Stepwise mutation of a nanobody against a YfiR family protein

The target is a YfiR family protein from Betaproteobacteria: MKRMLWLLLVGCLATSLRAGTDEHSLKVAYLYNFIQFTQWPTMPADQAFQLCVLGSTPLDTALDGLEGKQVLNGMRIKVRHILPKDVDTCHALYVDDSQRKLAEQVLTRLSNAPVLTVTDADGLADRGAMIEIRKRDLKLGFEVNLAQAKRAKLNFSSRMLKLALFVSE

The starting nanobody, numbered sequentially like the target: EVQLVESGGGLVQPGGSLRLSCAASDYKFRFMNVGWYRQAPGKGREFVAAIIIGFGTEYADSVKGRFTISRDNSKNTVYLQMNSLRAEDTAVYYCAADDETKPSEDYWGQGTQVTVSS

Structure prediction before any mutation:
């Protein structure tokens, strides 16, 4: 009885302090699952999965939590915070809204490269990002730029495409 | 650390129903992919159902239409509603969760026995 009451009190306090970090954790969970539902044309079996982040972002704590996590066929994620010149070395690139100005230059550079580009910046799917996370009515969804993914020779599962809010072809 | 505790197993006749629950000890459970697996005696672990963040639910072909996975984040709990049970559904059922901060879907419950017998 007393332990359950204390757990409830701690739970309520934790809930009120976690509103912003809950959203960050949810976006990162989406990112992890997007990787799992994507096929790259070629992946060396003995290399880490290069998950890149453009600069520093408010999501950094949550993104860094993916370090070492297994994806695909047992590859382990290496989280890299990078400069624009290094984006060609990535398997996936996350672009936070805080990096919007830099992102458009980088996305143009990556147009044919097999780099999964994921952003939460409104409108960047129209500018070459492959997946744009959207917030509607306190829930997250996503849009897909399938034309860009095809140029990059990335294949998305039919399940991912079915669940997208929009798929642009 | 996330601890998972399953409940709701038991003995049921073919065609009957059971509802399994998986209660978690840690708030971060709500940001994890979660699922149910089962293991019959002398067999390997078999996927049953999952909730994948952002991607909805997934079911093994053998249970589609009969089983429903759901979650209630206000109770930090995942459920498996099992209808139209068959003898081949007899197994220990395990809840599992994927920790986004460490490698693998490594939090497992101790399991709950489901026995379907006439």
């Amino acid at each position: 009885m007393k332990r359950m009451l204390w757990l409830l009190l701690v739970g309520c306090l934790a809930t009120s302090l976690r509103a912003g970090t809950d959203e960050h954790s949810l976006k990162v969970a989406y990112l992890y699952n997007f990787i799992q539902f994507t096929q790259w044309p070629t992946m060396p079996a003995d290399q880490a999965f290069q998950l890149c982040v453009l600069g520093s972002t408010p999501l950094d704590t949550a993104l860094d939590g993916l370090e070492g996590k297994q994806v695909l066929n047992g590859m382990r994620i290496k989280v890299r915070h990078i400069l624009p010149k290094d984006v060609d070395t990535c398997h996936a690139l996350y672009v936070d809204d805080s990096q919007r100005k830099l992102a458009e230059q980088v996305l143009t550079r990556l147009s044919n490269a097999p780099v999964l580009t994921v952003t939460d910046a409104d409108g960047l799917a129209d500018r070459g990002a492959m997946i744009e996370i959207r917030k509607r009515d306190l829930k997250l969804g996503f849009e897909v730029n399938l034309a860009q993914a095809k140029r990059a020779k990335l294949n998305f599962s039919s399940r991912m495409l079915k669940l997208a809010l929009f798929v642009s072809e | 650390e996330v601890q998972l505790v399953e409940s709701g197993g038991g003995l049921v006749q073919p065609g009957g129903s059971l509802r399994l629950s998986c209660a978690a000890s840690d708030y971060k459970f709500r940001f994890m992919n979660v699922g149910w697996y089962r293991q019959a005696p002398g067999k390997g672990r078999e996927f049953v159902a999952a909730i994948i963040i952002g991607f909805g639910t997934e079911y093994a072909d053998s249970v589609k239409g009969r089983f429903t996975i759901s979650r209630d984040n206000s109770k930090n709990t995942v459920y498996l509603q099992m209808n139209s049970l068959r003898a081949e559904d007899t197994a220990v059922y395990y809840c599992a969760a994927d920790d986004e901060t460490k490698p693998s879907e490594d939090y497992w419950g101790q399991g709950t026995q489901v026995t379907v017998s006439s």

All structures and binding outcomes here are computed predictions, with no assay behind them.

After F55I and D98E, the first step, the binder is predicted to bind more loosely. Its F55, in CDR2, originally rests against the target's N33, F34, F37, M160 and L163, while its D98, in CDR3, forms a salt bridge with target K69. The mutant cannot be placed reliably, so neither mutation can be singled out. The starting design remains the template, the best design so far, on which the next step builds.

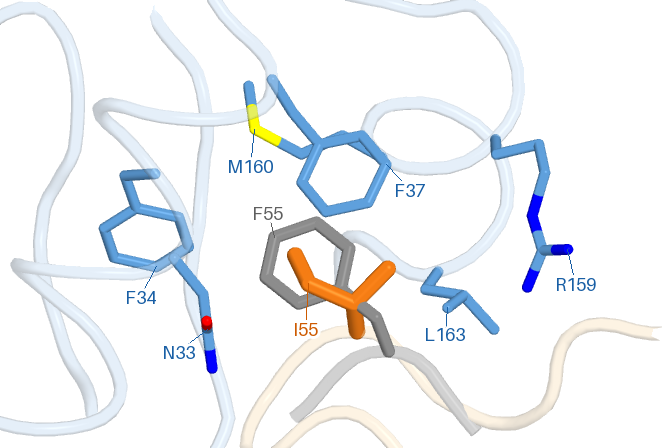
F55I beside target F34, F37 and M160, with the old side chain gray, the new one orange and target residues blue. Throughout, dashed lines are the polar contacts of just the one model drawn; the discussion ignores those that don't recur across predictions.

If G54A, E100A and P103A are made, binding is expected to be far better. In CDR2, A54 packs against target Y30, which glycine only grazed. In CDR3, A100 trades the glutamate's contact with target K69 for A29 and Y32. A103 settles against target G68 and K69 and makes a backbone hydrogen bond to G65, plausibly using the amide hydrogen that proline lacks. The credit cannot be divided, and all three enter the template.

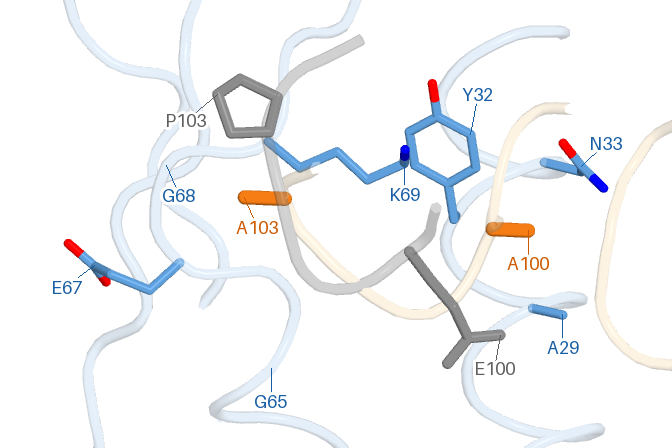
E100A and P103A with target A29, Y32, G65, G68 and K69.

What F55I does on its own here, basically, is boost predicted binding. Isoleucine keeps target N33, F37 and M160 but gives up F34, R159 and L163, and the binder's A54 now reaches F34. Perhaps the smaller hydrophobic side chain lets the loop seat better beside the new alanine. I55 is carried forward.

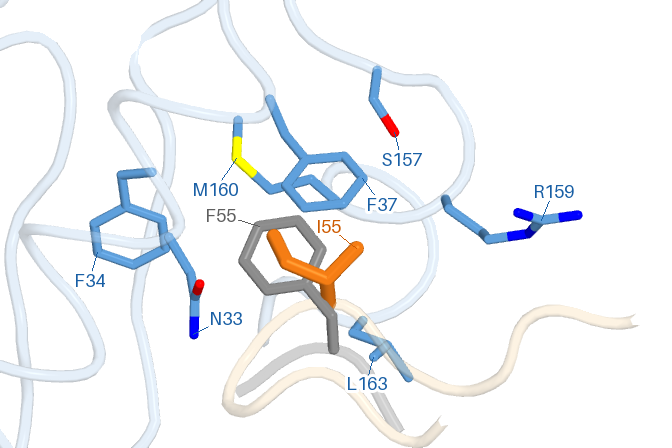
F55I with target N33, F34, F37 and M160.

In comparison to the template, the binder carrying A54L and A100P shows a large predicted loss of affinity. A54 had been touching target Y30 and F34, and A100 target A29, but now no dependable pose emerges. Leucine may be too bulky, or proline may distort CDR3. Both alanines stay.

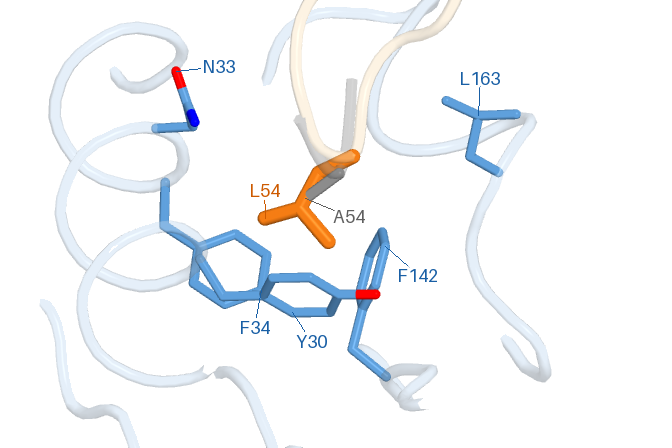
A54L with target Y30, F34 and L163.

When A100L is applied, modelled binding weakens sharply. Leucine keeps target A29 and adds Y32, while the binder's I55 loses target N33. Those contacts hardly explain so large a drop, though a bigger side chain against this helix may hold the rest of the binder slightly away. The template is unchanged.

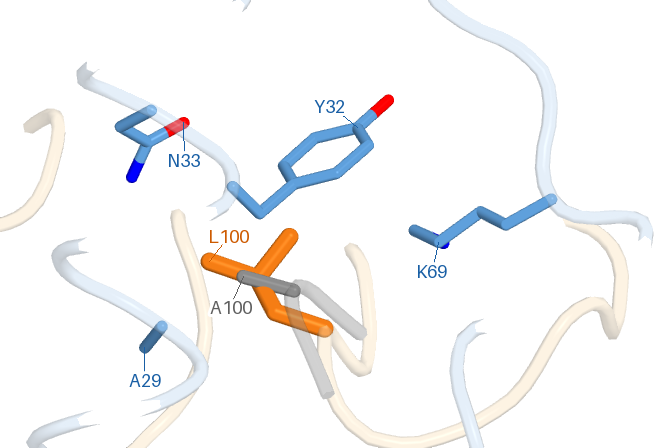
A100L with target A29, Y32 and N33.

As long as I55T is included, the binder is expected to fall far short of the template. Threonine still touches target F37 and M160 and picks up R159, but the pose shifts. The binder's I52 and I53 also lose, respectively, their packing and backbone hydrogen bond with target N33. A hydroxyl probably suits this greasy patch poorly, so isoleucine stays.

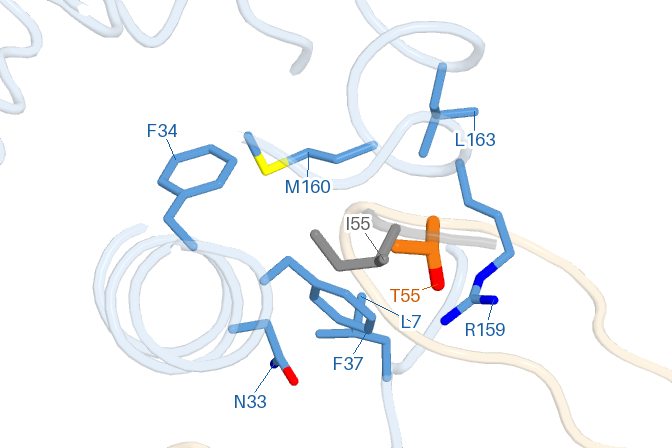
I55T with target N33, F37, R159 and M160.

After I52A, the binder is expected to bind more loosely. This CDR2 isoleucine lies against target N33 and F37, whereas alanine only brushes N33. The shorter side chain presumably leaves a gap beside the aromatic ring, and the template keeps I52.

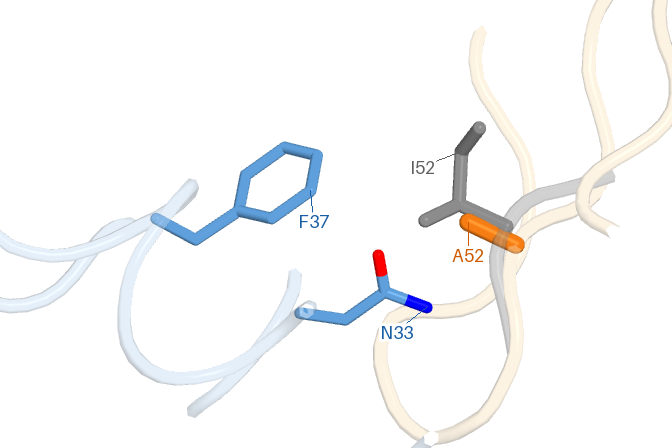
I52A with target N33 and F37.

If Y27R and D98E are made, binding is predicted to be better. In CDR1, Y27 packs and hydrogen bonds with target R18 and D22; arginine instead forms a salt bridge with D22, despite sitting near the positive R18. E98 keeps the salt bridge to target K69, and its longer side chain also packs and hydrogen bonds with Y32. Either could drive the gain, and both join the template. Together with F55I, D98E has now been part of both a loss and a gain, which suggests that context matters.

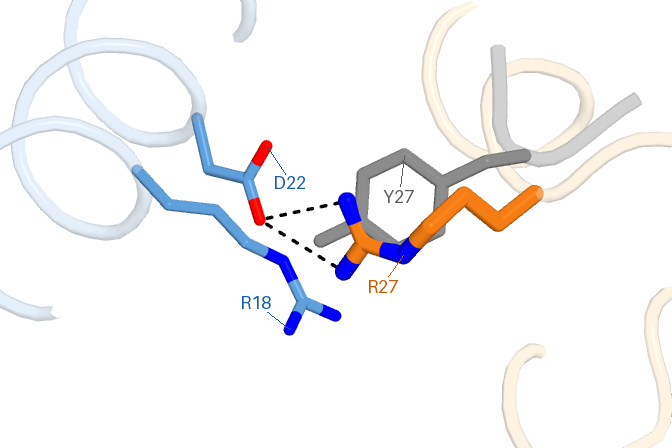
Y27R with target R18 and D22.

What T101W does, basically, is cut predicted binding severely. The binder's T101 sits against S25 and A29 on a target helix. With tryptophan there is no trustworthy pose, so crowding by the large ring is only an inference. The mutation is dropped.

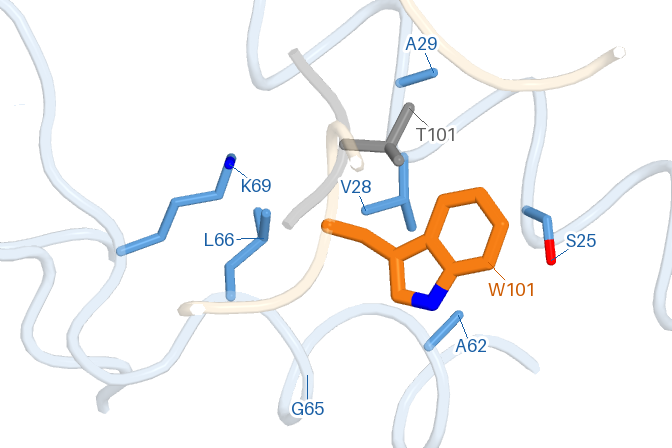
T101W with target S25, V28, A29 and L66.

In comparison to the template, the binder carrying R27Y and A100L shows a large predicted loss of affinity. Y27 regains its old contacts with target R18 and D22 in place of the salt bridge, and L100 touches target A29 and Y32, as alanine does. The pose shifts, however, separating binder I55 from target N33 and loosening E98 from target Y32. A100L was already very costly alone, so this says little about position 27. Neither is kept.

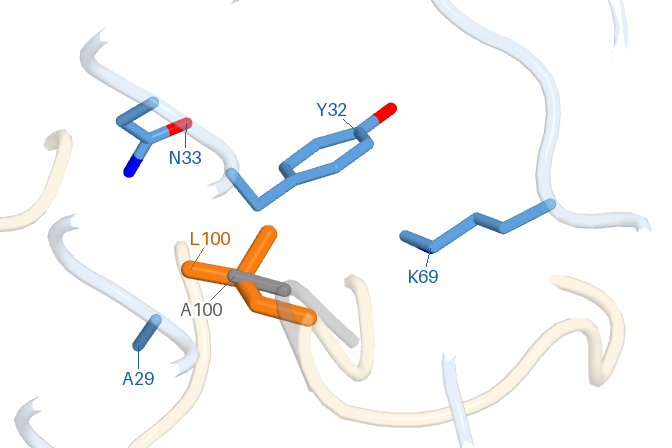
A100L with target A29, Y32, N33 and K69.

When N33T and I53V are applied, binding is expected to weaken greatly. The binder's N33, in CDR1, hydrogen bonds to the target residue that happens also to be N33, and threonine scarcely reaches it. V53 preserves the isoleucine's packing on target A29 and Y30 and its backbone bond to target N33. The lost hydrogen bond is the likelier cause, though valine is not tested separately. The template stands.

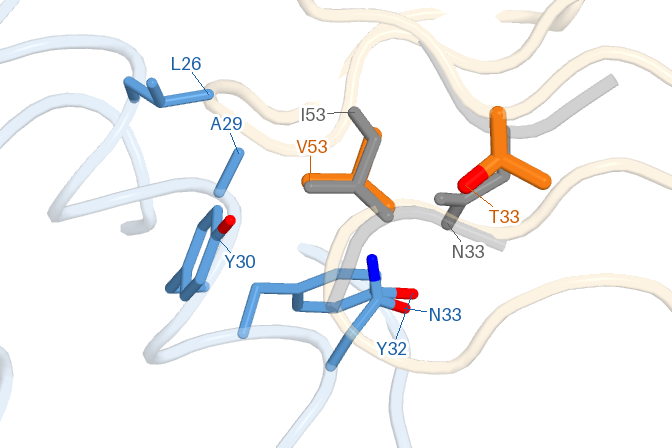
I53V and N33T with target A29, Y30 and N33.

As long as I55F is included, the binder is predicted to underperform the template. Phenylalanine adds target F34, R159 and L163 to the isoleucine's contacts, but binder A54 loses F34. This mirrors the third step and suggests that how the loop fits matters more than how much one residue touches. I55 stays.

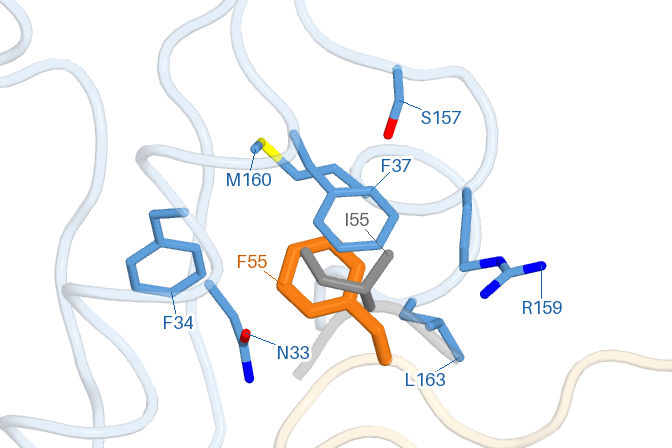
I55F with target F34, F37, R159 and L163.

After F31L, I55L and E58D, the binder is predicted to bind more loosely. In CDR1, L31 keeps target S25 and L26 but swaps D22 for T21. L55 spreads onto target F34, F142 and R159, while D58 retains the glutamate's salt bridge to R159. The pose shifts and binder A54 again loses F34, but no single mutation can be blamed. None is carried forward.

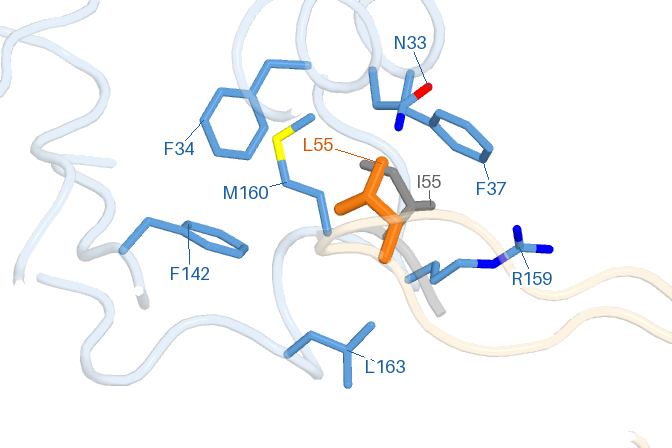
I55L with target F34, F37, F142 and M160.

If N33I is made, binding is expected to be far poorer. Isoleucine's side chain cannot replace the hydrogen bond to the target's N33, and no reliable pose is found. Along with the threonine variant, this points to a need for asparagine's amide, which the template retains.

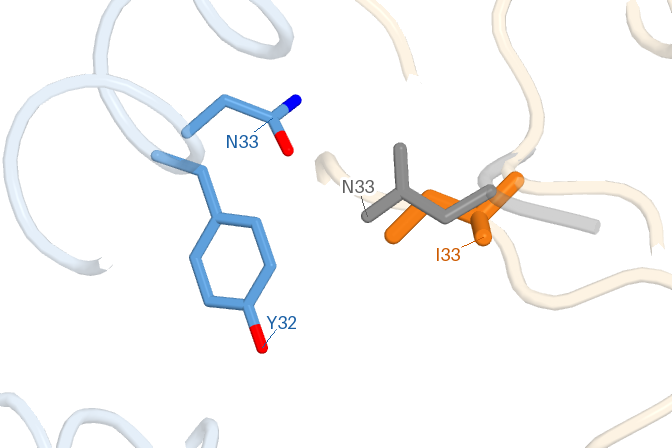
The binder's N33I with target Y32 and N33.

What F31N does, basically, is reduce predicted binding heavily. The binder's phenylalanine lies across target D22, S25 and L26, whereas asparagine only skims these and A29, and the pose moves. A small polar group apparently cannot cover this helix surface as the ring does. F31 stays.

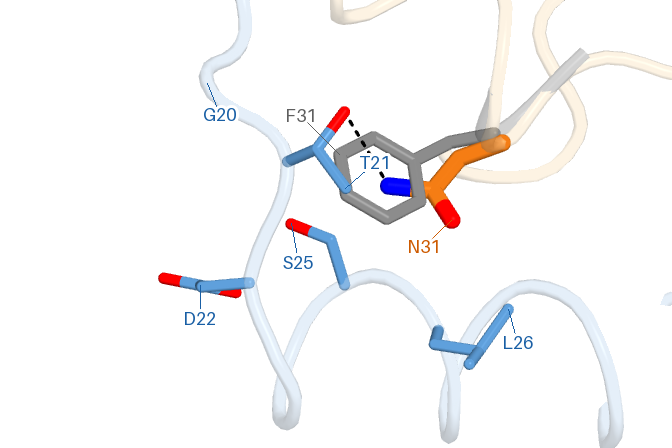
F31N with target D22, S25 and L26, the old binder laid onto the new pose.

In comparison to the template, the binder carrying F31M, E98K and A100D shows a large predicted loss of affinity. There is no credible pose to inspect. M31 removes the ring from target L26, K98 puts a positive charge where glutamate paired with target K69, and D100 brings a charge to the spot against target A29 and Y32. Any of these could hurt, and all are discarded.

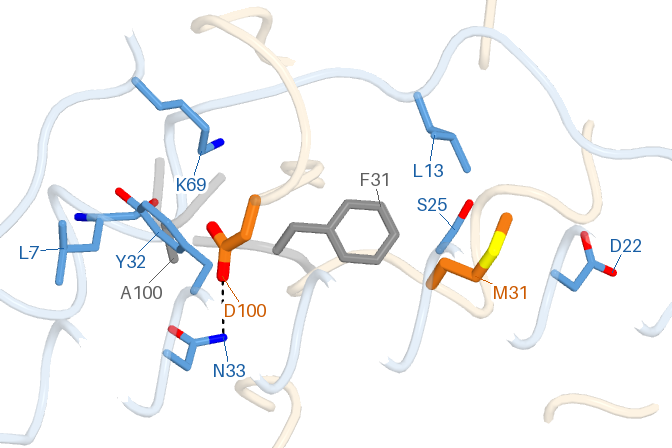
A100D and F31M with target D22, S25, Y32 and K69.

When K102G is applied, computed binding weakens substantially. Glycine keeps the backbone hydrogen bond to target K69 but loses the lysine's packing against G65, and binder A103 loses its backbone bond to G65 too. A more flexible CDR3 may hold this arrangement poorly, so K102 stays.

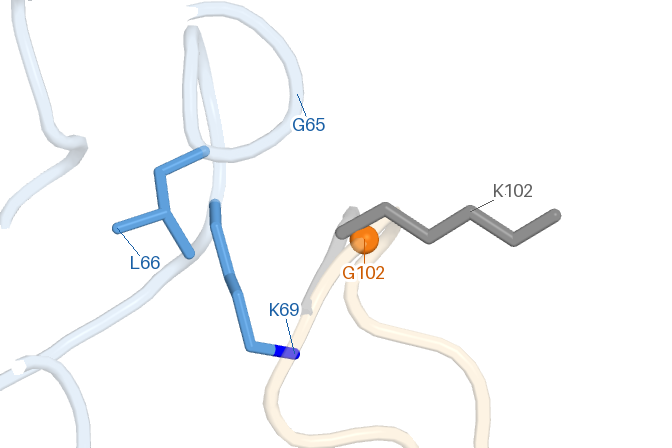
K102G with target G65, L66 and K69.

The best design overall is the template from the eighth step, carrying Y27R, G54A, F55I, D98E, E100A and P103A. It has a confidently modelled interface and is predicted to bind far better than the start.

Its sequence is: EVQLVESGGGLVQPGGSLRLSCAASDRKFRFMNVGWYRQAPGKGREFVAAIIIAIGTEYADSVKGRFTISRDNSKNTVYLQMNSLRAEDTAVYYCAAEDATKASEDYWGQGTQVTVSS

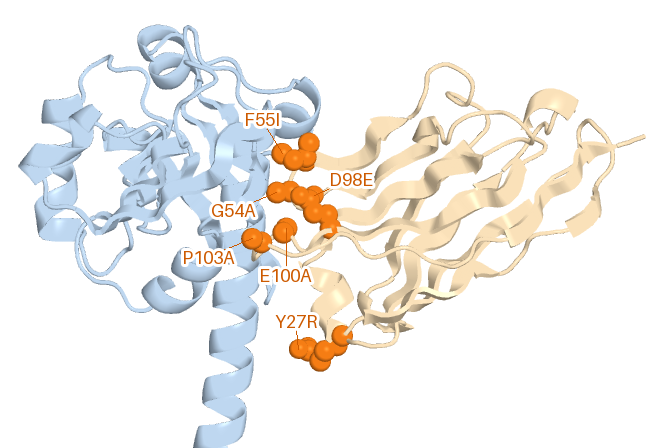
The final complex, with the target pale blue, the binder pale orange and side chains that differ from the start as orange spheres.

For this target, the predictions favor a snug hydrophobic CDR2 against the helical patch around Y30, F34, F37 and M160. That means isoleucine at binder positions 52, 53 and 55, with alanine at 54. In CDR1, they favor phenylalanine at 31 over target L26 and asparagine at 33 to hydrogen bond with target N33. In CDR3, they favor compact residues at 100 and 101 against target A29, with K102 and A103 making backbone bonds to target K69 and G65.

The preferred design also pairs binder R27, E58 and E98 with target D22, R159 and K69, respectively, though none of these salt bridges is tested alone. The predictions argue against bulk at binder positions 100 and 101, small polar residues at 31 and 55, trimming 52 to alanine or 102 to glycine, and losing the amide at 33.